# Side-chain requirements of a nanobody interface on a bacterial DUF433 protein

A tryptophan on a helix is the landmark of the site examined here on a bacterial DUF433 domain-containing protein. The site also takes in loops bearing arginines and tyrosines, and a helical stretch rich in glutamate and leucine.

Target sequence: MNKTMNDFIVSTPKILGGRPRINNTRVSVCSIAGWYRQGYSPEEISEQYEHLTLAQIYSALAYYHANKLEIERDIHREESEYERLLNEHHTLSKCA

Starting nanobody: EVQLVESGGGLVQAGGSLRLSCVASGIYLAGRATAWYRQPPGNERDWVATIYYTSTYYADSVKGRFTVSRDNAKNTLYLQMNSLEPEDTATYYCWDFLEKIWGQGTLVTVSS

This is the structural model for those sequences.
Amino acid sequence: MNKTMNDFIVSTPKILGGRPRINNTRVSVCSIAGWYRQGYSPEEISEQYEHLTLAQIYSALAYYHANKLEIERDIHREESEYERLLNEHHTLSKCA
Amino acid sequence: EVQLVESGGGLVQAGGSLRLSCVASGIYLAGRATAWYRQPPGNERDWVATIYYTSTYYADSVKGRFTVSRDNAKNTLYLQMNSLEPEDTATYYCWDFLEKIWGQGTLVTVSS
Repeated sequence: MNKTMNDFIVSTPKILGGRPRINNTRVSVCSIAGWYRQGYSPEEISEQYEHLTLAQIYSALAYYHANKLEIERDIHREESEYERLLNEHHTLSKCA
Repeated sequence: EVQLVESGGGLVQAGGSLRLSCVASGIYLAGRATAWYRQPPGNERDWVATIYYTSTYYADSVKGRFTVSRDNAKNTLYLQMNSLEPEDTATYYCWDFLEKIWGQGTLVTVSS
């Protein structure tokens, strides 16, 4: 079952691959959840997105917590895609 | 529509520095993986650096000389290139891993 905040979070085919996003933006719930999982508060996350309100940030986080399996799959998919491309073209460099 | 636009390229003497910019529109660079690639004349595109959230990664050939960064307020990816060598001569491109799009590129020429 899709648990969406009324007009705040939407999914649209062909926009970000249909991933849940903040309405009227191309900022996915996955991206917001990624910051949150790294320990950033909603206020700190809003500082990363100059044109987003705290209401939008809290709505994305509420969606994430209500749909955790879906959003964490999106996070893993993005991370896997990035790692796959890096392995095909280059060796990842760690800090020395 | 999603676009990446590189700028800041030019002619520079060996040992010099340049700062490249990549301005994004249609996507917001915070919270996604974006990278710099370069294509030397007559060669394939090579990966240079990646930024993902706060993590940065570099090709061995540029490590210690180049720095990738992002200004989220300006939605701009930067590449600070120091101690440039003639081998760094290339067209530099920014790349978004999720949208799988390139910018138009900006040419950097390093002369001896």

Each chain is numbered sequentially, without an antibody numbering scheme. All structures and outcomes below are computed predictions, untested at the bench. Each mutant is built on and compared with the incumbent, the best design so far, which is initially the starting nanobody. Mutations always refer to the binder.

## 1. G26P/A30V

Both CDR1 residues begin with backbone hydrogen bonds, G26 to target R26 and A30 to target Y49, against which the alanine also rests. The double mutant ranks about level with the incumbent and is not kept. Both bonds give way to packing, with P26 against target R26 and V30 against target W35 and Y49. The added surface may offset the lost bonds.

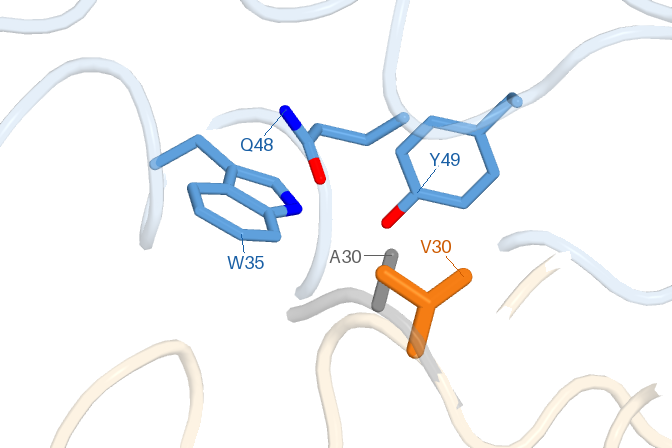
A30V beside target W35, Q48 and Y49, with the old side chain gray, the new one orange and target residues blue. Dashes in these pictures mark polar contacts in a single prediction; the text follows the consensus of the predictions, so the two can differ.

## 2. Y53T

Y53 in CDR2 lies over target G34, W35 and Q38 and hydrogen-bonds to the backbone of target S31. With threonine, predicted binding is essentially unchanged, and tyrosine stays. T53 still reaches target W35 and Q38, bonding to the latter, while binder T54 bonds to target Y40. These polar contacts plausibly compensate for the ring and for a lost bond between binder G31 and target S31.

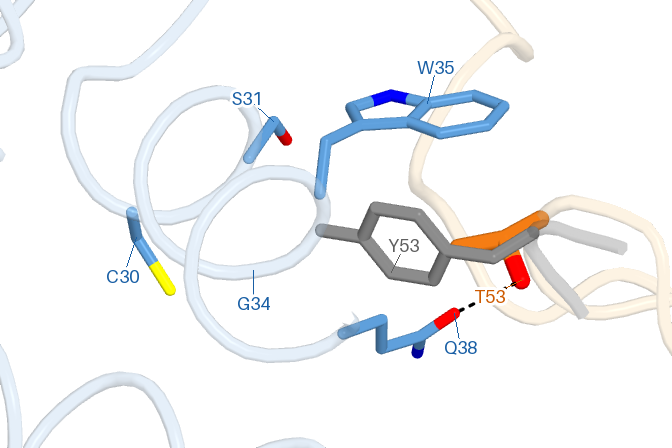
Y53T with target S31, G34, W35 and Q38.

## 3. L98I

L98 in CDR3 only grazes target R19 and E78. Its isomer ranks much the same and is set aside. I98 sits more firmly against target E78, but a hydrocarbon probably gains little beside an acidic residue.

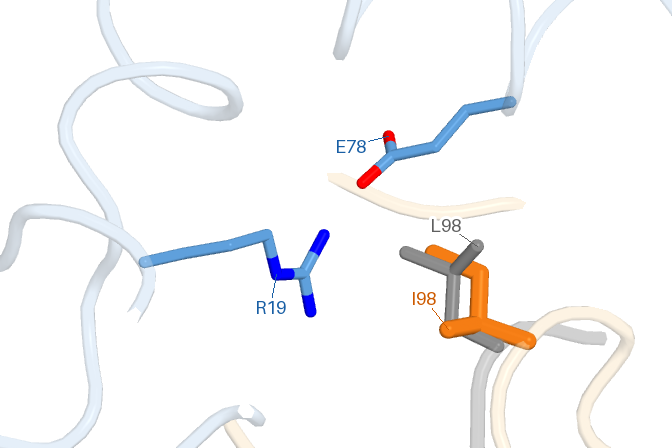
L98I near target R19 and E78.

## 4. Y28S

Serine replaces a CDR1 tyrosine that leans on target V27. The predicted effect is neutral, leaving the incumbent in place. S28 meets target Y49, and binder G26 loses its bond to target R26. New packing of binder A30 against target Q48 and binder L98 against target L16 may balance the losses.

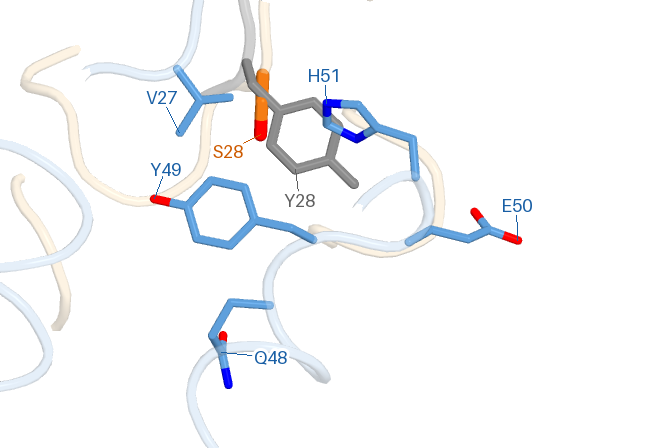
Y28S among target V27, Y49, E50 and H51.

## 5. A59S

A59 in CDR2 has only marginal contact with target S93. Adding a hydroxyl makes no appreciable difference to the ranking, so alanine remains. S59 finds no lasting partner, as might be expected at the edge of an interface.

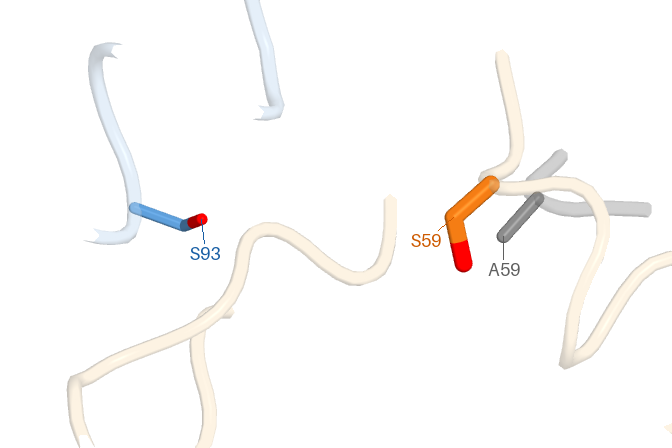
A59S next to target S93.

## 6. R32K

This mutation conserves the positive charge of a CDR1 arginine that brushes target L16. The mutant is a comparable predicted binder and is not adopted. K32 makes no persistent target contact, suggesting that neither side chain contributes much in this background.

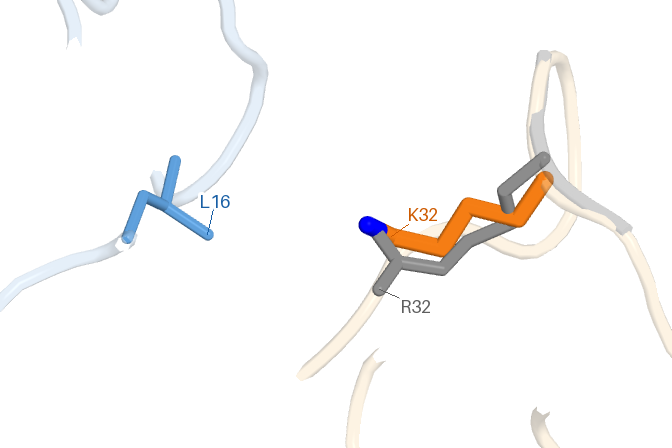
R32K alongside target L16.

## 7. G31D/A33S

In CDR1, the backbone of G31 hydrogen-bonds to target S31, and A33 touches target Y82. Together the mutations are predicted to impair binding, and they are discarded. The modelled complex is too uncertain for its contacts to be read. Aspartate may be hard to accommodate where glycine approaches the target so closely, but the two effects cannot be separated.

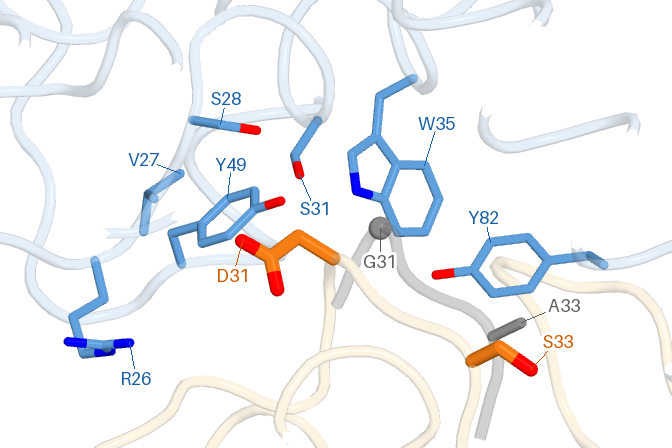
G31D/A33S with target S31, W35, Y49 and Y82.

## 8. I27F

I27 in CDR1 scarcely reaches target R26. With phenylalanine, predicted binding is far stronger, and this mutant becomes the incumbent. F27 lies against target R26, whose flat, charged guanidinium group is a favorable partner for an aromatic ring. Binder G26 loses its bond to that arginine, but binder Y28 and R32 gain bonds to the backbones of target H51 and R26, respectively, and binder L98 meets target L16. The benefit probably combines the direct contact with a better-seated loop.

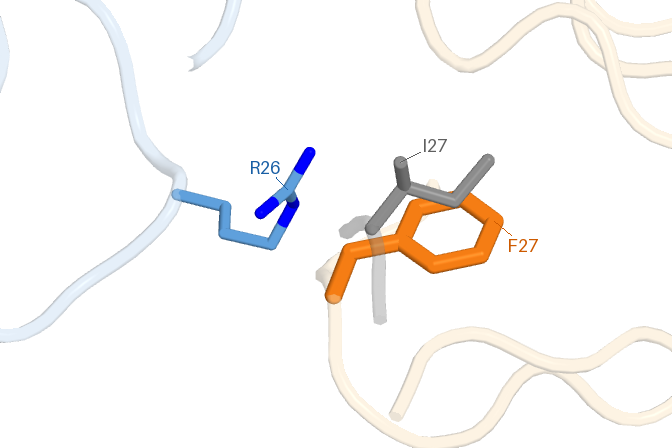
I27F beside target R26.

## 9. Y53I/E99F

Y53 covers the patch around target W35, while E99 in CDR3 forms a salt bridge with target R26. This mutant ranks far worse and is rejected. I53 retains the patch and reaches target Y40, though without the bond to target S31. F99 turns to target L16, the salt bridge disappears, and binder V2 and F27 also lose contact with target R26. Releasing that arginine is the likeliest cause, although neither mutation is tested alone.

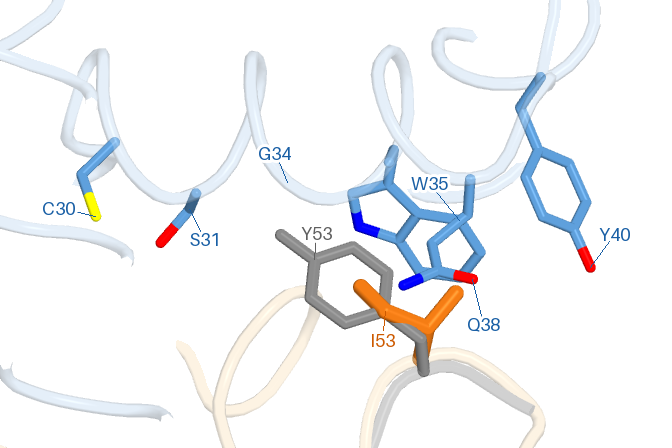
Y53I with target G34, W35, Q38 and Y40.

## 10. A30I/T54A

A30 nestles against target Q48 and Y49, with a backbone bond to Y49, whereas T54 in CDR2 skims target Q38 and Y40. The predicted effect is strongly negative, and the incumbent stands. I30 adds contact with target W35 but loses the bond, and A54 has no stable partner. Because the earlier valine mutant loses the same bond without penalty, crowding by the larger isoleucine or removal of the threonine is a more plausible explanation.

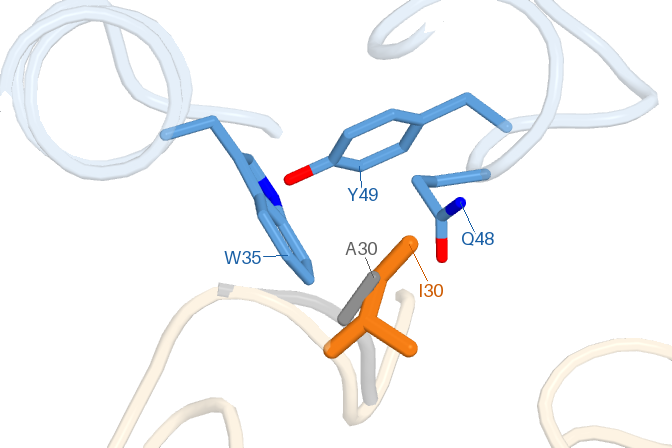
A30I among target W35, Q48 and Y49.

## 11. G31A

A methyl group is added to G31, whose backbone bonds to target S31. The result is a much poorer predicted binder, so glycine is retained. A31 presses against target S31 and W35 without that bond. Binder A30 also loses its bond to target Y49, and binder Y57 separates from target Y82. Such widespread losses suggest that the fit depends on glycine's small size or backbone freedom.

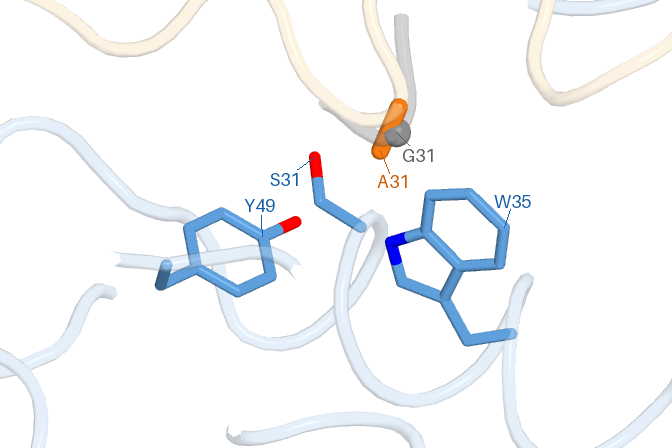
G31A near target S31, W35 and Y49.

## 12. Y53L

Leucine replaces the tyrosine that spans target G34, W35 and Q38 and bonds to target S31. The ranking hardly moves, and the mutation is not carried forward. L53 covers the same patch without the bond, while binder T54 gains a bond to target Q38 and binder Y57 loses its bond to target Y82. An aliphatic side chain apparently serves this surface adequately.

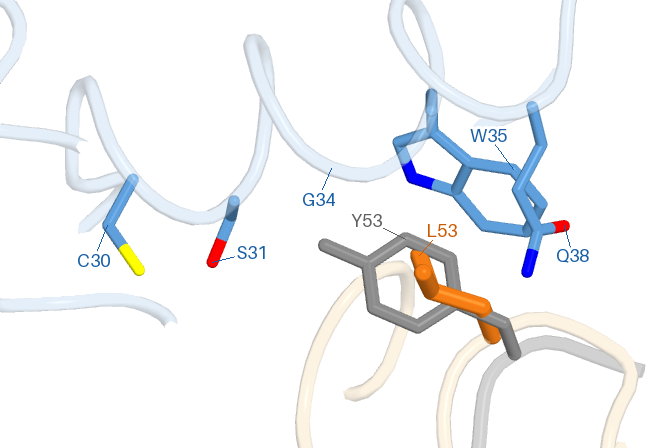
Y53L with target S31, G34, W35 and Q38.

## 13. Y28M/F97L

Y28 now contacts target V27 and Y49 and bonds to the backbone of target H51, while F97 in CDR3 rests on target L85. Predicted binding stays about the same, and neither mutation is kept. M28 lies along target V27, Y49 and H51, and L97 along target E81, Y82 and L85. Binder Y37 gains a bond to target H89 as binder G31 loses its bond to target S31. Flexible hydrophobic residues seem able to stand in for the rings, although opposing effects could cancel.

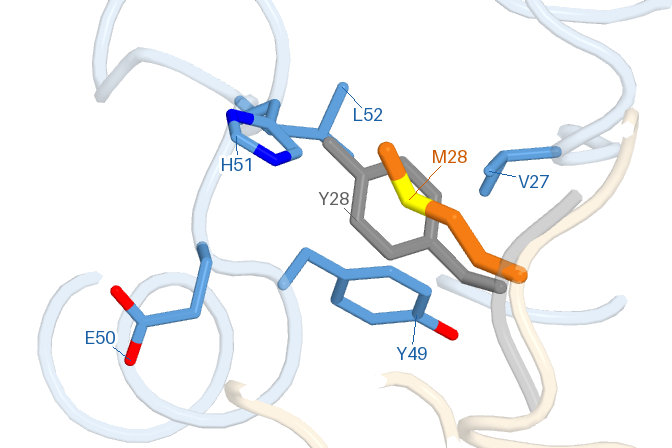
Y28M among target V27, Y49 and H51.

## 14. Y53F

This mutation removes only the hydroxyl from Y53, the partner of the target S31 backbone. It ranks on a par with the incumbent, which remains. F53 contacts target S31, G34, W35 and Q38, and binder Y57 again loses its bond to target Y82. The hydrogen bond from position 53 therefore appears dispensable.

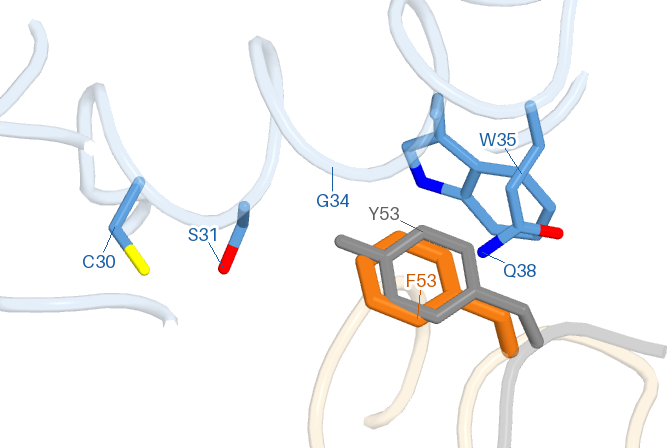
Y53F beside target S31, G34, W35 and Q38.

## 15. L98T

In the incumbent, L98 lies against target L16 and R19. Threonine is predicted to improve binding and joins I27F in the new incumbent. T98 makes only glancing contact with target L16, R19 and E78, so the contacts do not explain the gain. A small polar residue may suit this charged margin better than leucine or isoleucine.

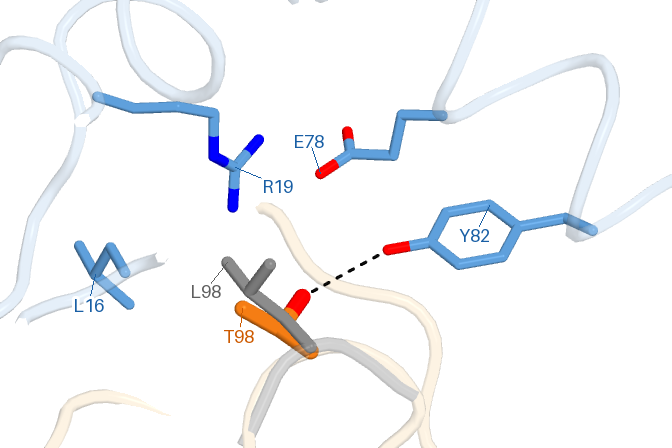
L98T near target L16, R19 and E78.

## 16. A33Y/F97H

A33 touches target Y82, and F97 now contacts target Y82 and L85. The double mutant ranks better, and both mutations are kept. Y33 extends across target Y82, L85 and L86, while H97 preserves the packing of phenylalanine and adds a hydrogen bond to target E81. Fuller coverage of this helix probably outweighs the lost bond between binder G31 and target S31, though neither mutation can be credited individually.

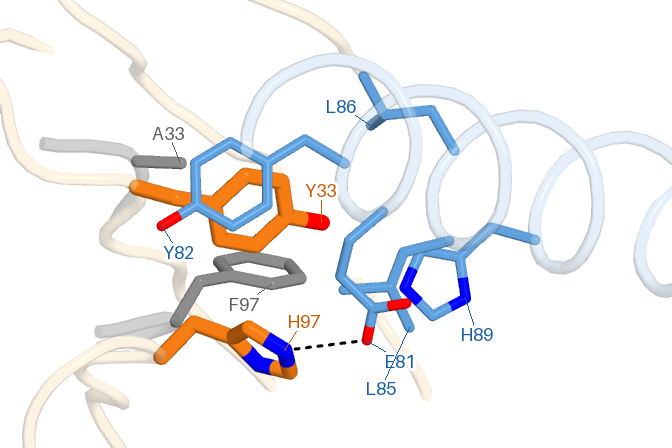
A33Y/F97H with target E81, Y82, L85 and L86.

## The resulting design and what the target favors

The best design overall is I27F/A33Y/F97H/L98T, which ranks far better than the starting nanobody and has a confidently predicted interface.

Final sequence: EVQLVESGGGLVQAGGSLRLSCVASGFYLAGRYTAWYRQPPGNERDWVATIYYTSTYYADSVKGRFTVSRDNAKNTLYLQMNSLEPEDTATYYCWDHTEKIWGQGTLVTVSS

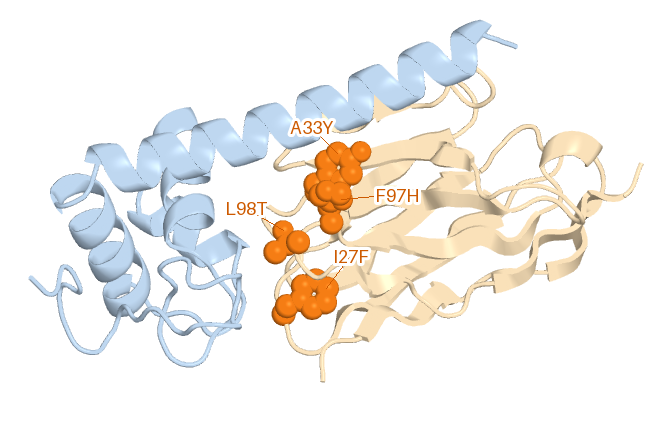
The final complex, with the target pale blue, the binder pale orange and side chains that differ from the start as orange spheres.

The predictions favor a binder that surrounds target R26, with an aromatic ring at position 27 and an acidic partner at 99, supported by binder V2 and R32. On the helix carrying target E81, Y82, L85 and L86, they favor tyrosine at 33 paired with a ring that can hydrogen-bond at 97. Binder Y37, W47, Y52 and Y57 also line this helix, although their roles are not probed by mutation. At 98, small, polar threonine is preferred to leucine.

Near target S31, W35 and Y49, the models favor compactness: glycine at binder position 31 and a small residue at 30. Position 53 is more permissive, accepting tyrosine, phenylalanine, leucine or threonine against target W35, and position 28 also tolerates variety. The clearest thing to avoid is a side chain at 31. Bulk at 30 and loss of the acid at 99 also appear unfavorable, with the caveat that both inferences rest on double mutants.